Substitutions in a minibinder against a Verrucomicrobiota nucleotide-binding protein

The starting design is a helical minibinder of 67 residues, set against strands and loops of a nucleotide-binding protein from a Verrucomicrobiota bacterium. All structures and binding effects described here are inferred by computation rather than observed.

Target sequence: MKNILSPVLAFCLVLTHVYGEEVAVLPVVTPQEAAAQEGKQVKVKGVVDGQKTSAKGITYLNFGGRFPNHVFSCVLRSKDFPEGVPSYEGKEVEVTGLIKMYEGKPSMDIKSMDQIHVTSGDADGAVSTPSASPTGETER

Starting design: DEETYNQIKKIAKSYFKYLIKKEQGEEDEDEEEYFFMMMDQMDKYQKKLFLKLLKKFKKMYKKKKNQ

The binder's first helix lies along the target loop bearing Phe67, Pro68 and Asn69. Its second helix crosses target strand residues including Ser54, Tyr60, Asn62, Val75 and Arg77, and reaches Tyr102 and Glu103. Each candidate carries substitutions in the binder and is compared with the template, the best design up to that point.

The first candidate is Glu3Arg + Ile11Val + Asp40Ala. In the first helix, Glu3 grazes target Asn69 and Ile11 rests on target Phe67; in the second, Asp40 hydrogen-bonds to target Ser54 and Tyr60. The combination is predicted to destabilize the complex greatly. Arg3 leans on Asn69, but the shorter Val11 loses Phe67, and Ala40 touches Tyr60 without forming hydrogen bonds. Either loss could be responsible.

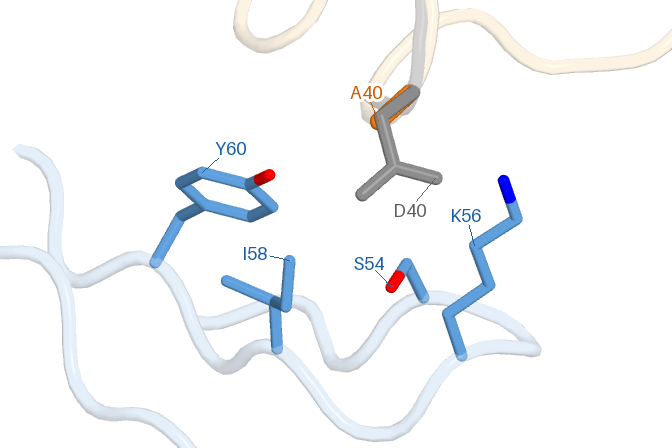
Asp40Ala beside target Ser54, Lys56, Ile58 and Tyr60, with the old side chain gray, the new one orange and target residues blue. The close-ups each come from a single predicted structure, whose polar contacts are dashed; the text counts only contacts that most of the models share.

Glu31Leu + Tyr34Trp alters the second helix, where Glu31 sits near the like-charged target Glu103 and Tyr34 lies against target Tyr102 and Glu103. This pair is predicted to stabilize the complex and becomes the template. Leu31 meets Tyr102, Trp34 extends to target Lys105, and binder Ser14 now reaches Glu103. Relief of charge repulsion and a broader aromatic surface may both contribute.

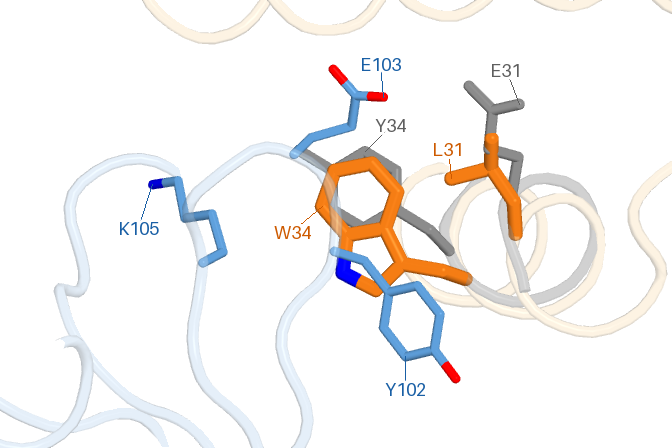
Tyr34Trp and Glu31Leu with target Tyr102, Glu103 and Lys105.

In Asp1Ser + Thr4Asp + Met37Asn, Asp1 has no lasting target contact, Thr4 touches target Pro68 and hydrogen-bonds to Asn69, and Met37 covers target Tyr60 and Val75. Predicted stability is essentially unchanged, so the template stays. Ser1 remains free and Asp4 preserves the threonine's contacts. Asn37 gives up Val75 but hydrogen-bonds to Tyr60, possibly an even exchange.

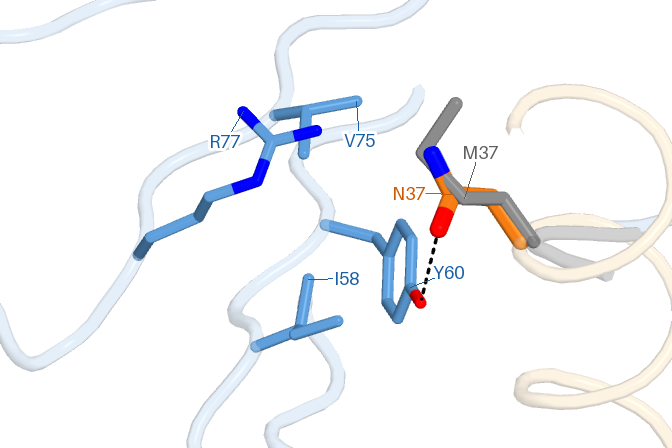
Met37Asn among target Ile58, Tyr60, Val75 and Arg77.

Gln7Leu + Gln41Ile replaces two amides with hydrocarbon side chains. In the template, Gln7 touches target Pro68 and hydrogen-bonds to Lys105. Gln41 lies against target Tyr60 and Phe67, hydrogen-bonds to Asn62 and makes a backbone hydrogen bond with Lys52. Severe destabilization is predicted, and no reliable binding arrangement emerges. New contacts therefore cannot be assigned, although losing the amides' hydrogen bonds is a plausible cause.

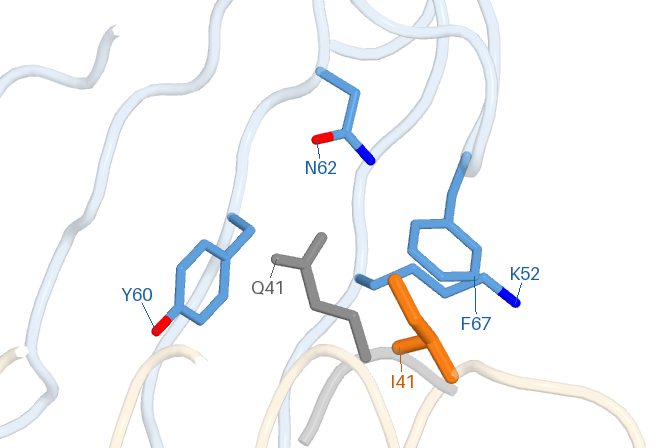
Gln41Ile with target Lys52, Tyr60, Asn62 and Phe67.

Asp30Glu + Trp34Tyr + Met37Ala changes binder residues that touch, respectively, target Tyr102, the stretch from Tyr102 to Lys105, and Tyr60 with Val75. The candidate is predicted to destabilize the complex. Glu30 adds a hydrogen bond to Tyr102 and binder Met38 reaches target Phe67, but Tyr34 loses Lys105, Ala37 loses Val75, and binder Leu31 leaves Tyr102. The smaller side chains probably cover too little surface, with alanine offering no compensating hydrogen bond.

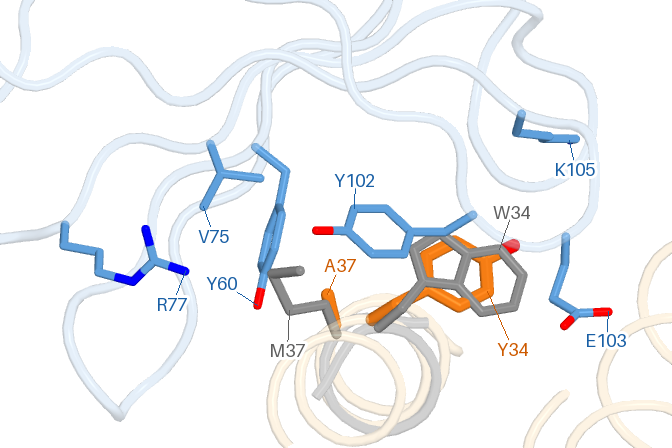
Trp34Tyr and Met37Ala with target Tyr60, Val75, Arg77, Tyr102, Glu103 and Lys105.

Glu3Leu + Phe35Met affects Glu3, now resting on target Asn69, and Phe35, which lies against target Glu103. A less stable complex is predicted. Leu3 only skims Asn69 and Met35 holds no persistent contact. Binder Asp30 and Leu31 both leave target Tyr102, the leucine moving to Glu103, and binder Trp34 loses Lys105. The Phe35 ring may help seat this end of the helix, though its effect is not isolated.

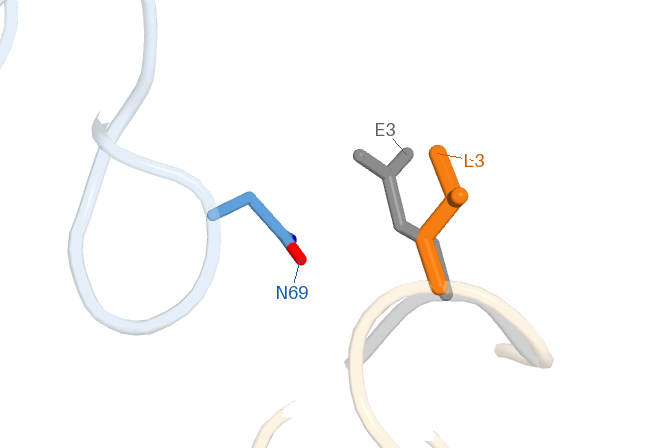
Glu3Leu next to target Asn69.

In Lys17Arg + Gln46His, Lys17 of the first helix has no regular target partner, and Gln46 of the third brushes target Phe67 and Pro68. The pair is predicted to leave stability about where it was. Arg17 also lacks a partner and His46 just reaches Pro68, consistent with both positions being peripheral.

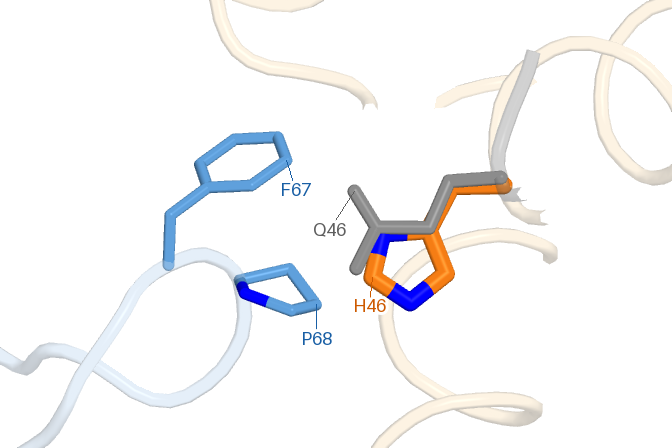
Gln46His near target Phe67 and Pro68.

Asp1Ser + Ser14Gly + Tyr18Phe involves the amino terminus and first helix. Ser14 hydrogen-bonds to target Glu103, while Asp1 and Tyr18 make no sustained target contact. These substitutions are predicted to stabilize the complex, and all three enter the template, joining Leu31 and Trp34. Gly14 loses the hydrogen bond and hardly reaches Glu103, while Ser1 and Phe18 gain no partner. The contacts do not explain the improvement.

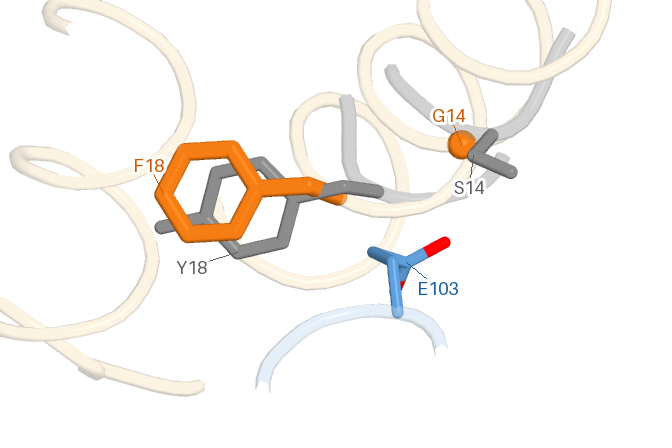
Ser14Gly and Tyr18Phe with target Glu103.

Lys17Arg + Met37Asn + Gln46His combines earlier substitutions on the new template, where Lys17 is unengaged, Met37 covers target Tyr60 and Val75, and Gln46 grazes target Phe67 and Pro68. No appreciable change in stability is predicted. Arg17 stays unengaged, His46 settles against Phe67, and Asn37 again trades Val75 for a hydrogen bond to Tyr60, which may balance out.

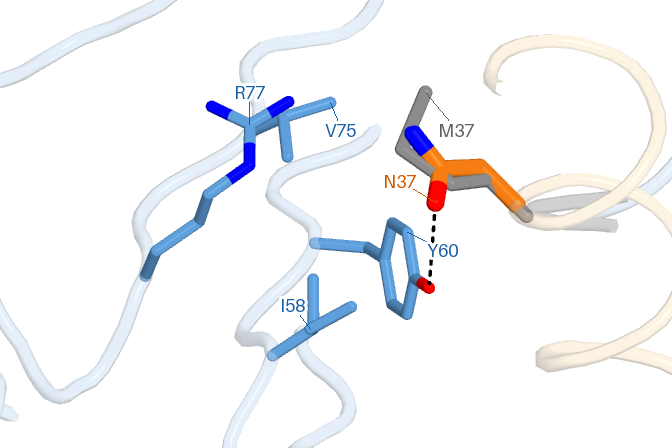
Met37Asn and the surrounding target Ile58, Tyr60, Val75 and Arg77.

Met37Asn + Gln46His replaces the same methionine on target Tyr60 and Val75 and the same glutamine near Phe67 and Pro68, while retaining binder Lys17. This too is predicted to be neutral. Asn37 and His46 make the same contacts as in the preceding candidate, and the comparison suggests that lysine and arginine are interchangeable at binder position 17.

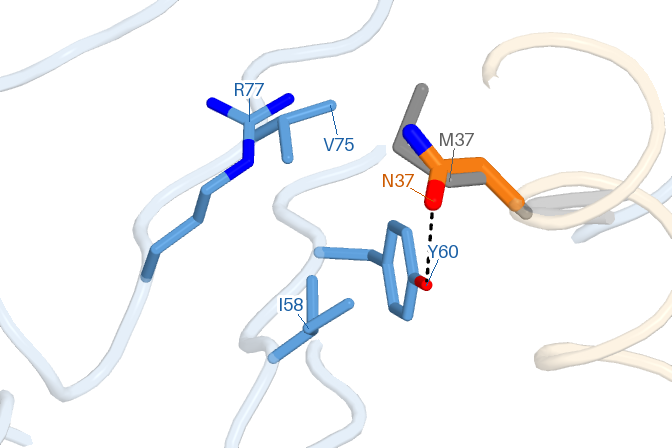
Met37Asn facing target Ile58, Tyr60, Val75 and Arg77.

Leu31Pro + Glu33Arg alters Leu31, which leans on target Tyr102, and Glu33, which forms a salt bridge with target Arg77. The pair is predicted to destabilize the complex sharply. Pro31 loses its hold on the target. Arg33 hydrogen-bonds to Tyr102 and pairs with target Asp109, but places a positive charge near Arg77. That repulsion, together with proline's tendency to disrupt helices, probably outweighs the new interactions.

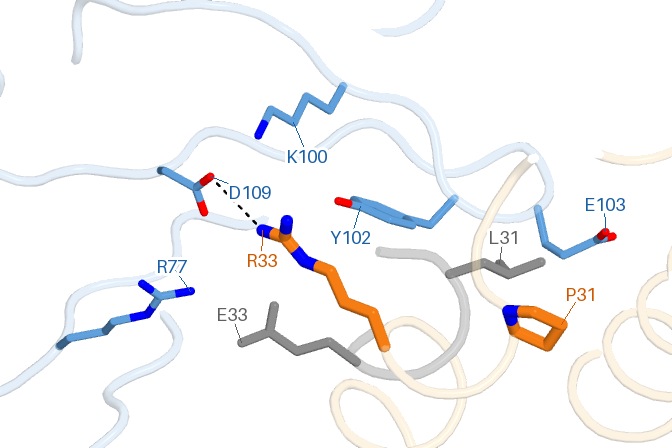
Glu33Arg and Leu31Pro with target Arg77, Lys100, Tyr102, Glu103 and Asp109.

For Glu3Gln + Thr4Asp + Met37Asn, the original residues touch target Asn69, Pro68 with Asn69, and Tyr60 with Val75, respectively. The complex is predicted to be about as stable as before. Gln3 loosens its contact with Asn69, Asp4 retains both partners, and Asn37 hydrogen-bonds to Tyr60 while losing Val75. These positions appear to accept such polar replacements without benefiting.

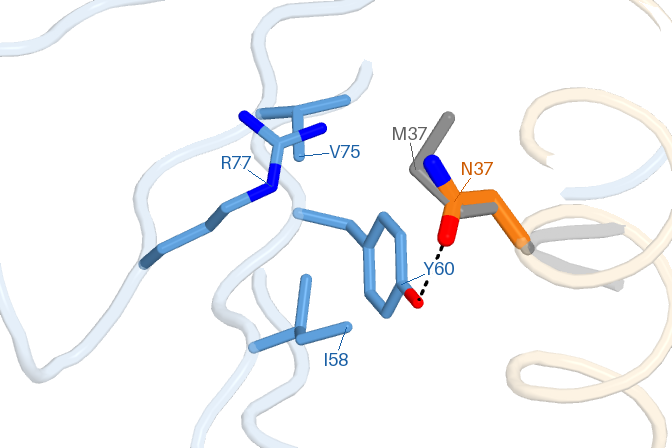
Met37Asn shown against target Ile58, Tyr60, Val75 and Arg77.

Thr4Asp + Asp40Ser changes Thr4, beside target Pro68 and Asn69, and Asp40, hydrogen-bonded to target Ser54 and Tyr60. A large destabilization is predicted. Asp4 keeps its contacts, but Ser40 loses both partners and instead makes a backbone hydrogen bond with target Lys52, which binder Gln41 gives up. Binder Leu31 also leaves target Tyr102, while Met38 gains Phe67. Since Thr4Asp is tolerated in other combinations, Asp40Ser is the likelier cause: serine, like alanine, probably cannot span the two target hydroxyl groups as a carboxylate does.

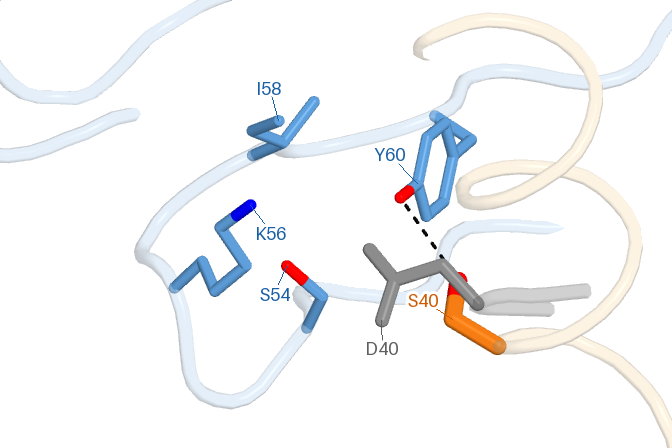
Asp40Ser with target Ser54, Lys56, Ile58 and Tyr60.

In Glu3Arg + Leu31Ile + Glu33Lys, Glu3 touches target Asn69, Leu31 touches target Tyr102, and Glu33 pairs with target Arg77. The candidate is predicted to destabilize the complex. Arg3 keeps Asn69 and binder Met38 gains target Phe67, but Ile31 only grazes Glu103 and Lys33 finds no stable partner. The lost salt bridge and Tyr102 contact are likely contributors; as both charge reversals at position 33 accompany a change at 31, their costs cannot be separated.

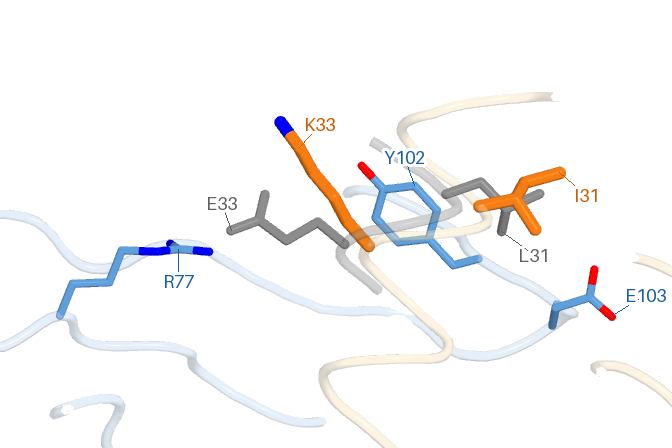
Leu31Ile and Glu33Lys with target Arg77, Tyr102 and Glu103.

Met38Gly + Gln41Leu + Met42Tyr centers on target Phe67, which Met38 brushes and Met42, in the loop after the second helix, lies against. Gln41 engages it too, along with target Lys52, Tyr60 and Asn62. The set is predicted to destabilize the complex heavily, and the binder cannot be placed with confidence. Both candidates with a hydrophobic residue at position 41 share this result, suggesting a need for the amide, although a helix-weakening glycine or bulky tyrosine could also contribute.

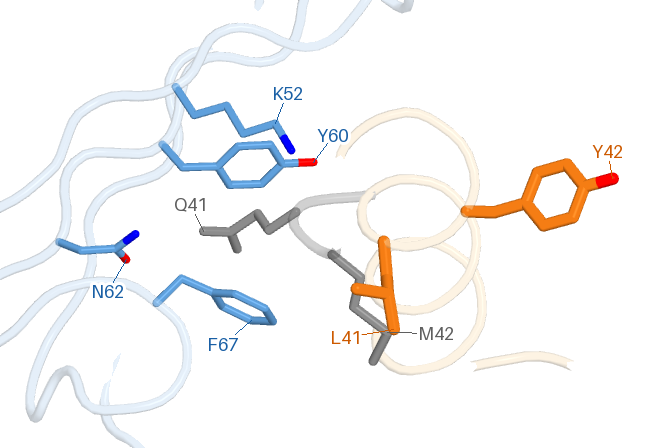
Gln41Leu and Met42Tyr, overlaid on the template's pose, with target Lys52, Tyr60, Asn62 and Phe67.

Asp30Leu + Trp34Val replaces two residues lying on target Tyr102, of which Trp34 also covers Glu103 and Lys105. Predicted stability falls steeply. Leu30 and Val34 both retain Tyr102, but the valine reaches neither of the tryptophan's other partners, and binder Met38 now touches Glu103. Lost aromatic surface is the probable cause, in keeping with the milder predicted loss in the candidate carrying Trp34Tyr.

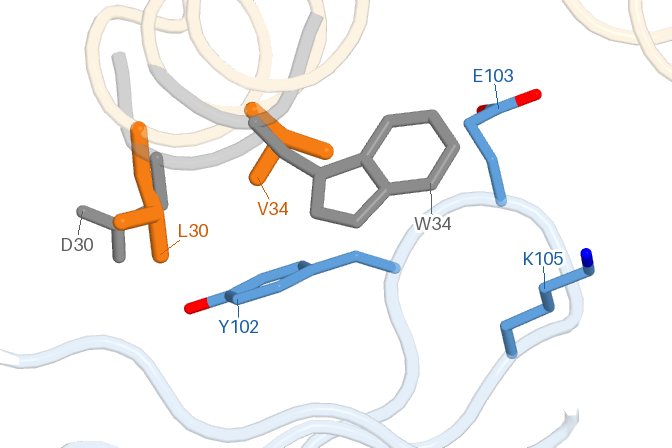
Trp34Val and Asp30Leu with target Tyr102, Glu103 and Lys105.

The best design overall carries Asp1Ser + Ser14Gly + Tyr18Phe + Glu31Leu + Tyr34Trp. It is predicted to form a far more stable complex than the starting design, with a confidently modelled interface.

Final design: SEETYNQIKKIAKGYFKFLIKKEQGEEDEDLEEWFFMMMDQMDKYQKKLFLKLLKKFKKMYKKKKNQ

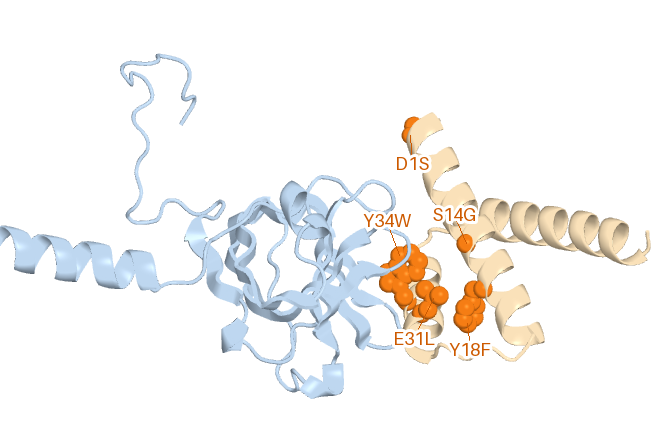
The whole final complex, with the target pale blue, the binder pale orange and side chains that differ from the start as orange spheres.

For this target, the predictions favor a second helix that combines polar anchors with broad packing, though every inference rests on combined substitutions. The anchors are a carboxylate at binder position 40 for target Ser54 and Tyr60, a glutamine at 41 for target Asn62 and Lys52, and an acid at 33 opposite target Arg77. Around target Tyr102, Glu103 and Lys105, they favor leucine at 31, tryptophan at 34 and phenylalanine at 35. The binder's Ile11 and Met42 supply hydrophobic cover for target Phe67, while Thr4, Gln7 and Ile8 surround Pro68.

Binder position 37 appears to accept methionine or a hydrogen-bonding asparagine, and positions 4, 17 and 46 tolerate the replacements tried. Ser1, Gly14 and Phe18 are favored as a group, for no evident contact-based reason. The predictions argue against shortening the side chains at 34 or 40, making 41 hydrophobic, putting proline in the second helix, or placing like charges beside target Arg77 and Glu103.